The target was a SnoaL-like domain-containing protein from Actinomycetes.

Target sequence: MSQQNIELVRGGYQSFANGDTESLMALFDEDIEWVQPGESAVSGTYRGKAELGEFLVALAAKEPTISPRRFLADGETVIVLSEATIGGETGHSAEVYTIRNGKTMRVQVYGDTAMMERQYGRKPVAATG

Starting nanobody, numbered sequentially along the chain: QVQLQESGGGLVQPGGSLRLSCSASGSNFEVYYMGWYRQALGKQRELVANISRSGRIDYIDSVKGRFTISRDNAKNMVYLQMNSLKPEDTAVYFCNAIVTRKGRLLDAREYWGQGTQVTVSS

A model of the two together, with the target as the first chain:
């Protein structure tokens, strides 16, 4: 159970690294919630696959290298301790996955928000459109 | 390759208006984000306004209420209507786009225009 969830999550990192959009998106539930902390241009809460797709495009545009280093699992939760290199700068993060019925329902990132602001720029405050 | 082509810069008096336009051209691509950055002399480039394919809009606080970004997805055009211009808005304005090949979200690339000068002076 927990090892199966780890392998699902590991597959997601492999799909991202390989640019395999179809395989990556198939891992998420239709009601996925992705929470990217901080005040960078890519920060925010993304709900559903369409918004997740926009987030992934914005993230990928700076050509990050994301290297998962350690996988921990307990029940429906998988925690990945990762390194990300963007623009020659390396930061560390934890990505906390909630897995149900073989689909990712939620991802909460705990990461280097200062690095993300430097690399992606700051998000304007209280924008509504 | 995708090319960005800007127009609409110029010299204007305080309180005046300008409209910037930018087109993205190429083959087999989708534009996910279009927007405008600006760089004043001796300053770092900063985001002015950005609009996503789904219509999410962000503005820097100093232009909110004065500038309006819009896009025409069918024409791959983005526009920046700049009203109530102030001397502080003087800068080179750069069109920016984040683009993918169709069906390949993770193959995203960022493209920049050549920049267009906006000068607000009495």
């Amino acid at each position: 159970m927990s090892q199966q969830n780890i392998e699902l999550v590991r597959g997601g990192y492999q799909s991202f690294a390989n640019g395999d959009t179809e395989s990556l998106m198939a891992l998420f539930d239709e009601d996925i919630e992705w929470v990217q902390p901080g005040e960078s241009a890519v920060s925010g809460t993304y709900r559903g696959k369409a918004e997740l797709g926009e987030f992934l495009v914005a993230l990928a545009a700076k050509e990050p290298t994301i290297s998962p280093r350690r996988f921990l699992a307990d029940g429906e939760t998988v925690i990945v301790l990762s390194e990300a290199t963007i623009g020659g700068e390396t930061g560390h993060s934890a990505e906390v996955y909630t897995i149900r019925n073989g689909k990712t329902m939620r991802v909460q990132v705990y990461g280097d928000t200062a690095m993300m602001e430097r690399q992606y720029g700051r998000k304007p405050v209280a924008a509504t459109g | 390759q995708v090319q960005l082509q800007e127009s609409g810069g110029g010299l204007v008096q305080p309180g005046g208006s300008l409209r910037l336009s930018c087109s993205a051209s190429g083959s087999n691509f989708e534009v996910y984000y279009m927007g405008w950055y600006r760089q004043a002399l001796g300053k770092q480039r900063e985001l002015v306004a950005n609009i996503s394919r789904s219509g999410r809009i962000d503005y820097i606080d100093s232009v909110k209420g004065r500038f309006t970004i819009s896009r025409d997805n069918a024409k791959n055009m983005v526009y920046l209507q700049m009203n109530s211009l102030k001397p502080e808005d003087t800068a080179v304005y750069f069109c920016n786009a984040i683009v993918t090949r169709k069906g390949r979200l993770l193959d995203a690339r960022e493209y920049w225009g050549q920049g267009t000068q906006v000068t607000v002076s009495s």

All structures and binding effects described here were computed, not measured.

After p.Tyr33Arg/p.Ala108Val, the binder showed a large predicted loss in affinity relative to the starting design, which remained the template (the best design so far). In CDR1, Tyr33 had lain against target Glu54 and Ala58 and hydrogen-bonded to the Glu54 backbone, while Ala108 in CDR3 had met target Val57, Ala60 and Ala61. The variant could not be placed reliably, so neither the added charge nor the added bulk could be singled out.

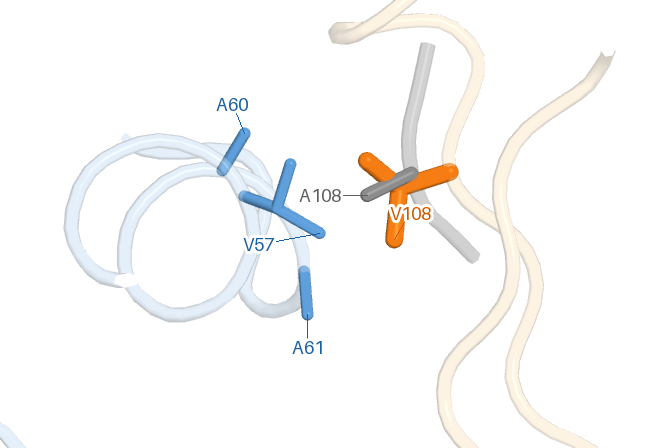
Binder p.Ala108Val, with the old side chain gray, the new one orange, and target Val57, Ala60 and Ala61 blue. The close-ups each come from a single predicted structure, whose polar contacts are dashed; the description keeps to bonds found in a majority of the models.

Predicted affinity following p.Ile98Leu/p.Leu105Gly turned out about the same, and the template was kept. In CDR3, Leu98 reached target Val57 and Ala58 as well as Ala61, whereas Gly105 gave up leucine's packing against target Thr21, Gly53 and Val57 and its backbone hydrogen bond to Thr21. Binder Glu110 also lost its salt bridge to target Lys62. Gains and losses may have cancelled.

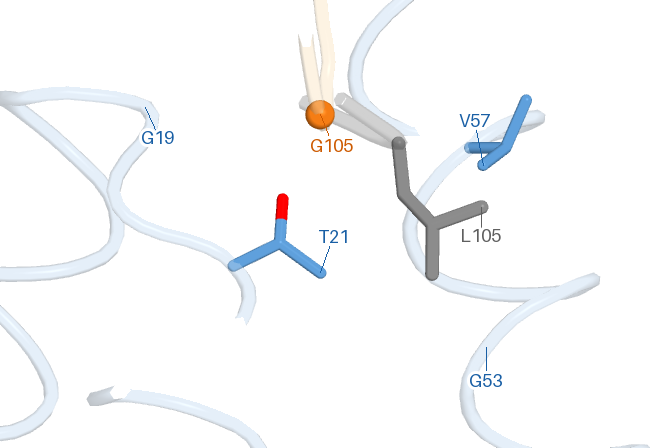
Binder p.Leu105Gly beside target Gly19, Thr21, Gly53 and Val57.

Carrying p.Tyr32Phe/p.Leu105Ala, the binder was expected to attach far less firmly. Tyr32, which had rested on target Glu54 and Val57, lost its hydroxyl, and Leu105 lost most of its side chain. No dependable complex emerged. The earlier tolerance of Gly105 cast some suspicion on Phe32, although Leu98 might have compensated in that trial.

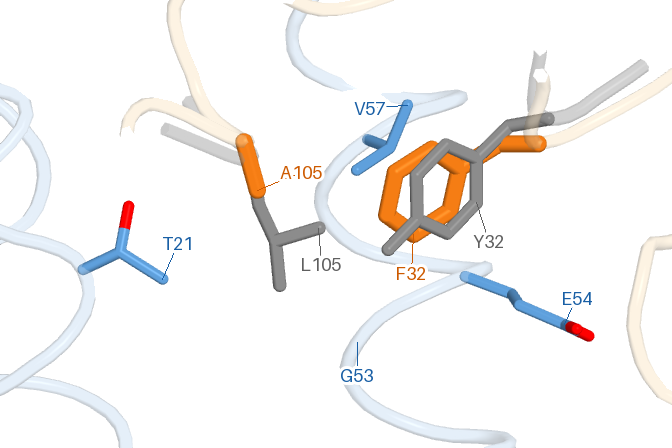
Binder p.Tyr32Phe/p.Leu105Ala with target Thr21, Gly53, Glu54 and Val57.

For modelled binding, p.Leu106Tyr/p.Ala108Pro was strongly detrimental. Binder Leu106 had fitted against target Phe16, Gly19 and Leu24. Tyrosine may have been too large for that patch, or proline may have distorted CDR3, but the variant's position was too uncertain to tell.

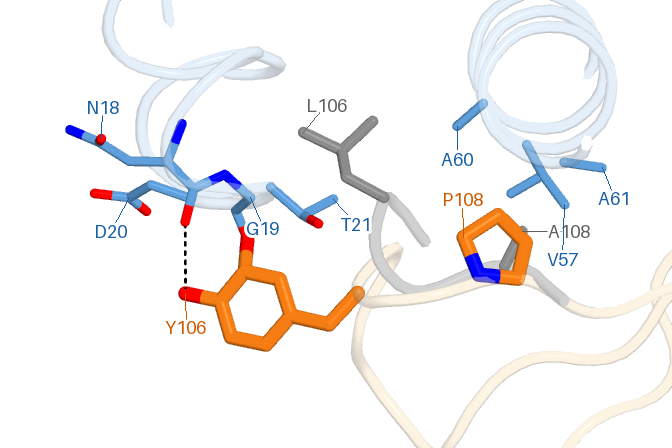
Binder p.Leu106Tyr/p.Ala108Pro near target Gly19, Thr21, Val57, Ala60 and Ala61.

The takeaway for p.Ile98Trp was that predicted binding deteriorated. Tryptophan contacted target Ala61 just as isoleucine had, but binder Thr100 and Ala108 both came away from target Val57, and binder Leu106 traded target Leu24 for Leu56. The bulky ring probably displaced its CDR3 neighbours.

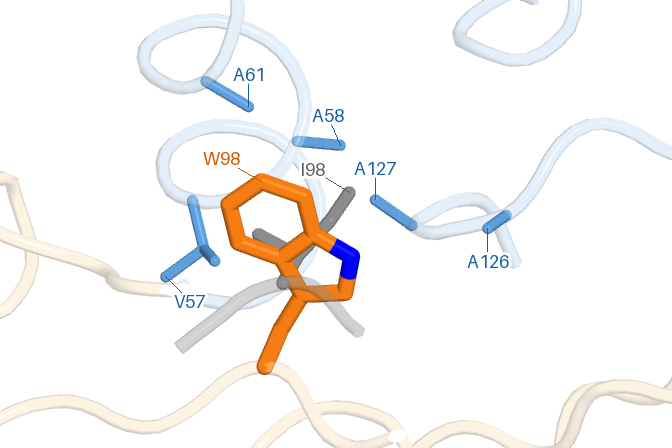
Binder p.Ile98Trp with target Val57, Ala58, Ala61, Ala126 and Ala127.

Computed binding with p.Arg53Leu/p.Ala108Ser improved, and the pair entered the template. Binder position 53 only grazed target Glu54, before and after. Ser108 gave up alanine's contact with target Ala60, but stayed against Val57 and Ala61 and hydrogen-bonded to the backbone of both. A small hydroxyl reaching the helix backbone seemed the likelier source of the gain, though neither substitution was tried alone.

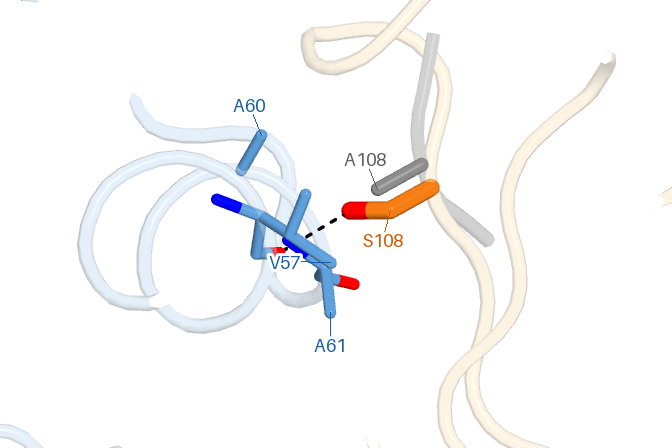
Binder p.Ala108Ser beside target Val57, Ala60 and Ala61.

After p.Ser52Gly, the binder showed a steep drop in predicted affinity against the new template. Ser52 in CDR2 had hydrogen-bonded to target Glu54, and that bond disappeared along with the one from binder Tyr33. New polar contacts from binder Leu53 and Arg56 did not make up the difference, suggesting that the serine hydroxyl helped secure the glutamate.

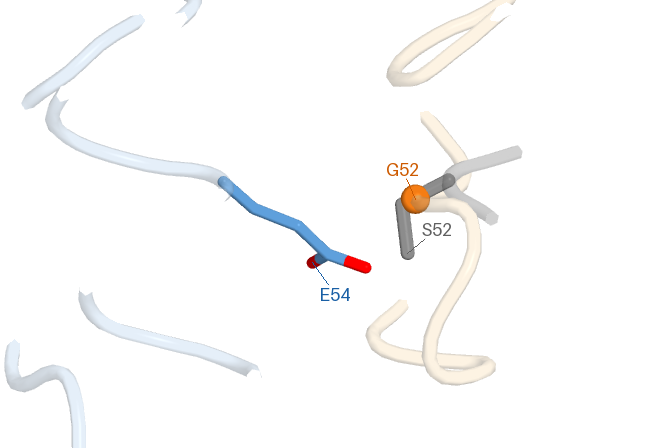
Binder p.Ser52Gly next to target Glu54.

Modelled affinity following p.Tyr32Phe/p.Tyr33Leu turned out much lower, with no trustworthy arrangement of the complex. Together, the tyrosines had covered target Glu54, Val57 and Ala58. Removing both hydroxyls and one ring may have loosened CDR1 from this helix, but the separate effects were unresolved.

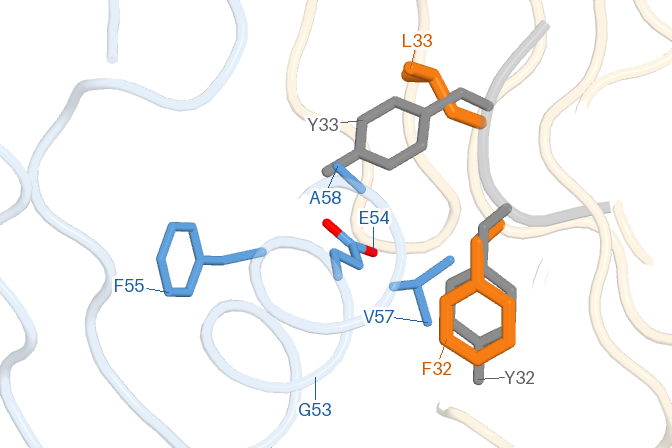
Binder p.Tyr32Phe/p.Tyr33Leu with target Gly53, Glu54, Phe55, Val57 and Ala58.

With p.Ser52Ile/p.Leu105Phe, the binder was predicted to hold the target much less firmly. Isoleucine could not supply serine's hydrogen bond to target Glu54, and phenylalanine needed more room than leucine had occupied between target Thr21 and Val57. Either could have mattered, and there was no reliable structure to consult.

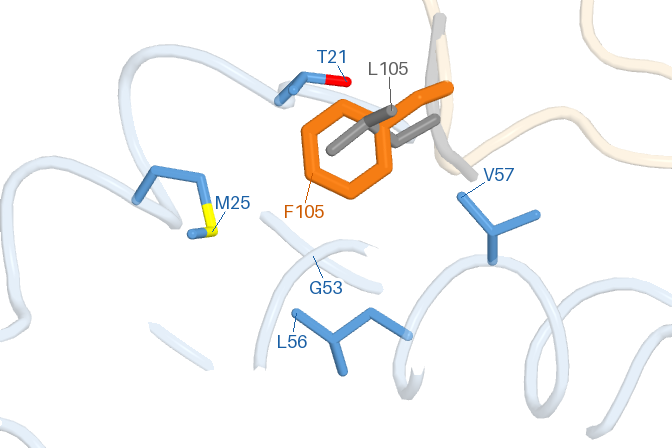
Binder p.Leu105Phe among target Thr21, Met25, Gly53, Leu56 and Val57.

For predicted binding, p.Ile98Gln/p.Gly103Leu was highly detrimental. Where isoleucine had made only slight contact, Gln98 pressed against target Val57 and hydrogen-bonded to its backbone. Leu103, like glycine, hardly reached target Thr21. However, binder Ser108 lost its packing and Glu110 its salt bridge to target Lys62, so the new bond may have come at the expense of the loop's fit.

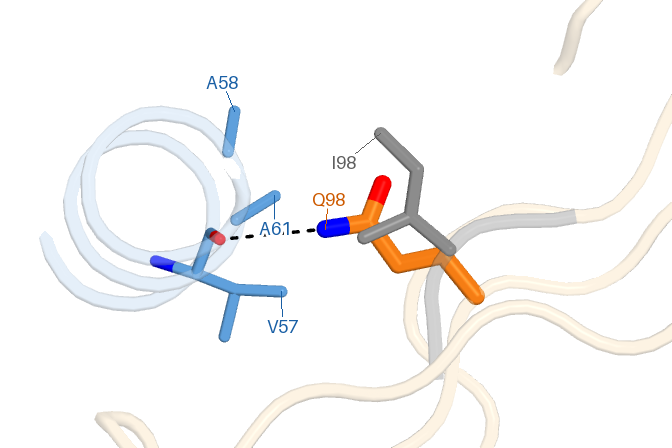
Binder p.Ile98Gln beside target Val57, Ala58 and Ala61.

The verdict on p.Leu106Arg/p.Arg109Pro was that computed binding deteriorated sharply. The pair put a charge where leucine had met the nonpolar target residues Phe16 and Leu24, and removed the arginine that had paired with target Glu63. Both were plausible costs, though the modelling settled on no clear binding mode.

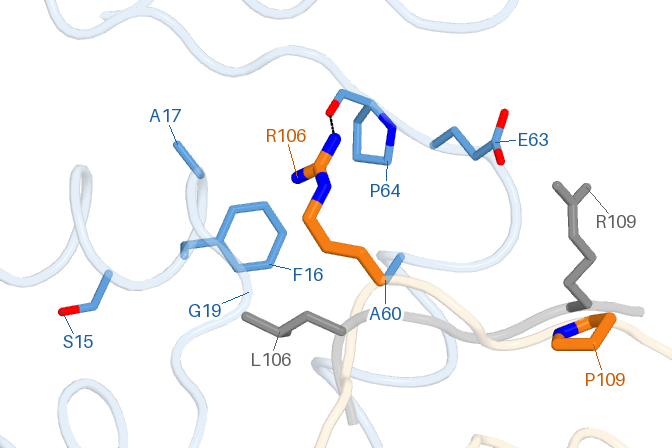
Binder p.Leu106Arg/p.Arg109Pro near target Phe16, Gly19, Ala60 and Glu63.

Predicted binding with p.Ser52Ile/p.Arg104Ile worsened greatly, and the binder could not be positioned with confidence. Arg104 had merely brushed target Thr21, so the missing hydrogen bond from Ser52 to target Glu54 was the stronger suspect, in keeping with the earlier replacements of that serine.

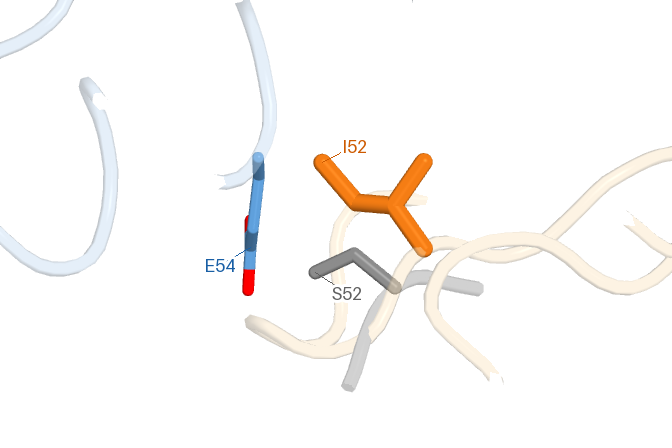
Binder p.Ser52Ile next to target Glu54.

After p.Ser54Glu/p.Thr100Ile, the binder showed a large loss in computed affinity. Binder Ser54 had hydrogen-bonded to target Glu54 through both backbone and side chain. Its replacement lost those bonds and brought two negative charges together. Ile100 kept threonine's contact with target Val57, which made the change at 54 the more evident explanation without clearing the isoleucine.

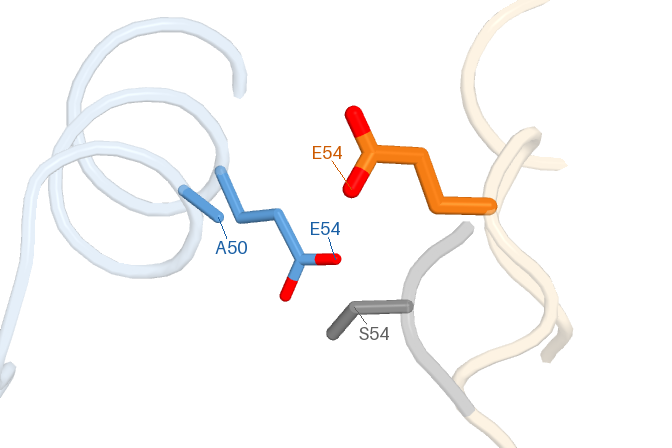
Binder p.Ser54Glu with target Ala50 and Glu54.

Predicted affinity following p.Tyr33Phe/p.Arg104Asn turned out higher, and both substitutions were carried forward. Phe33 lost the hydrogen bond to the target Glu54 backbone but lay against Glu54, Val57 and Ala58. Asn104, replacing a scarcely engaged arginine, hydrogen-bonded to target Thr21 and the Gly19 backbone, while binder Leu106 gained a backbone bond to Thr21. The short amide may have fastened CDR3 to this region, although its contribution was not isolated.

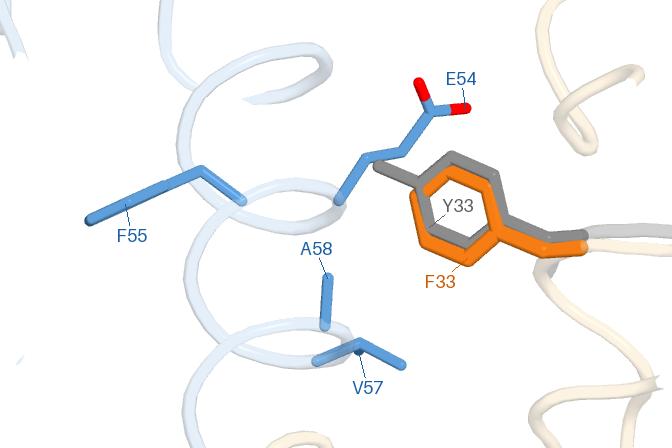
Binder p.Tyr33Phe beside target Glu54, Phe55, Val57 and Ala58.

Carrying p.Asn28Asp/p.Leu105Phe, the binder was modelled as attaching far less firmly. Position 28 made no lasting target contact in either form. Phe105 reached target Met25 and Leu56, but binder residues 104, 105 and 106 all lost their hydrogen bonds to target Thr21. The larger ring appeared to gain packing by shifting the loop off its polar anchor.

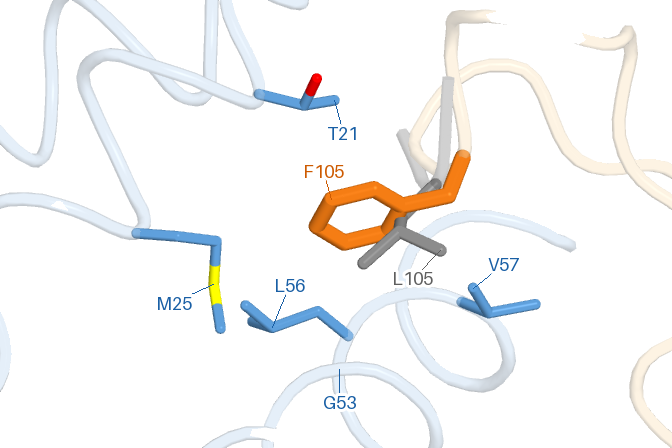
Binder p.Leu105Phe with target Thr21, Met25, Gly53, Leu56 and Val57.

For predicted binding, p.Thr100Ala was beneficial, and it joined the template. Alanine preserved the contact with target Val57, and binder Leu105 now also reached target Met25. A methyl group apparently sufficed against the valine, and the smaller side chain may have let CDR3 settle closer.

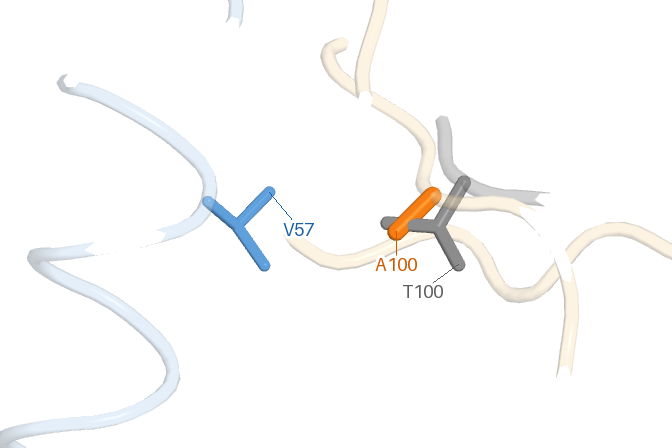
Binder p.Thr100Ala next to target Val57.

The takeaway for p.Ser54Met was that modelled binding held roughly steady, leaving the template unchanged. Methionine lost the side-chain hydrogen bond to target Glu54, kept the backbone one, and lay along target Ala50, Glu51 and Glu54. That packing may have offset both the missing hydroxyl and a lost salt bridge from binder Arg56 to target Glu51.

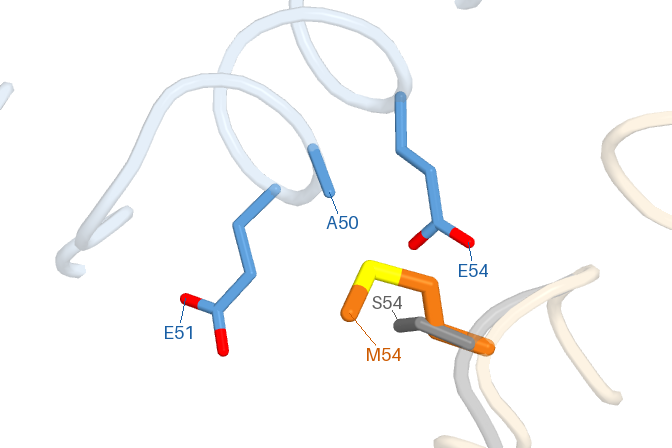
Binder p.Ser54Met beside target Ala50, Glu51 and Glu54.

Computed binding with p.Arg56Ser/p.Ile98His worsened severely. Arg56 had leaned on target Tyr46 and paired with Glu51, while Ile98 had touched target Val57. Serine lacked arginine's reach and charge, and histidine put a polar ring at a nonpolar contact, but without a credible complex the cause stayed open.

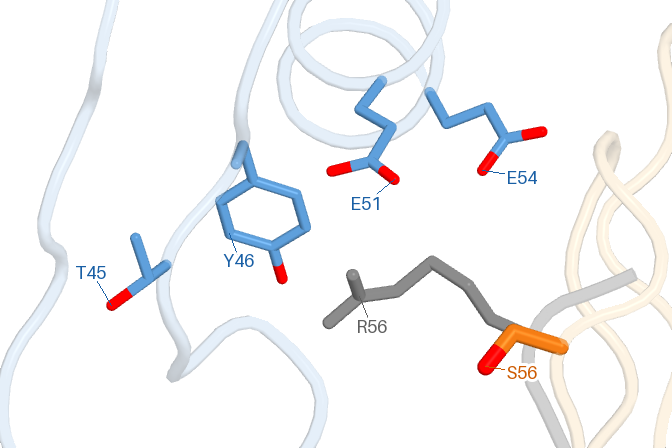
Binder p.Arg56Ser, overlaid on the template's pose, with target Thr45, Tyr46, Glu51 and Glu54.

The best design overall carried p.Tyr33Phe/p.Arg53Leu/p.Thr100Ala/p.Arg104Asn/p.Ala108Ser. It was predicted to bind far better than the starting nanobody, through a confidently modelled interface.

Final sequence: QVQLQESGGGLVQPGGSLRLSCSASGSNFEVYFMGWYRQALGKQRELVANISLSGRIDYIDSVKGRFTISRDNAKNMVYLQMNSLKPEDTAVYFCNAIVARKGNLLDSREYWGQGTQVTVSS

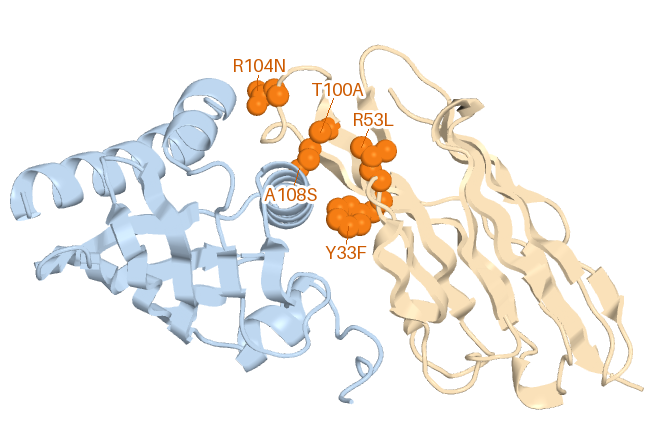
The whole final complex, with the target pale blue, the binder pale orange and the side chains that differ from the start as orange spheres.

Taken together, the predictions favored a binder that gripped the target helix around Glu54 and Val57 and anchored CDR3 at target Thr21. Target Glu54 was best served by a hydroxyl at binder 52 and an uncharged residue at 54, either serine or methionine, with the rings of binder Tyr32 and Phe33 alongside. Around target Val57 and Ala61, modest side chains were preferred: isoleucine or possibly leucine at binder 98, alanine at 100, and a serine at 108 able to bond to the helix backbone. Binder Asn104 and the backbone of Leu105 and Leu106 held Thr21, while those leucines covered target Phe16, Leu24 and Met25. Salt bridges from binder Arg56 and Glu110 to target Glu51 and Lys62, respectively, supported this core, and framework Leu47 and Ile60 rested on target Pro124.

The predictions argued most directly against glycine at binder 52 and tryptophan at 98. On the weaker evidence of paired substitutions, they also disfavored a negative charge at 54, phenylalanine at 32 or 105, a nonaromatic residue at 33, tyrosine or arginine at 106, and proline at 108 or 109. Extra packing was not rewarded when the hydrogen bonds to target Thr21 were lost with it.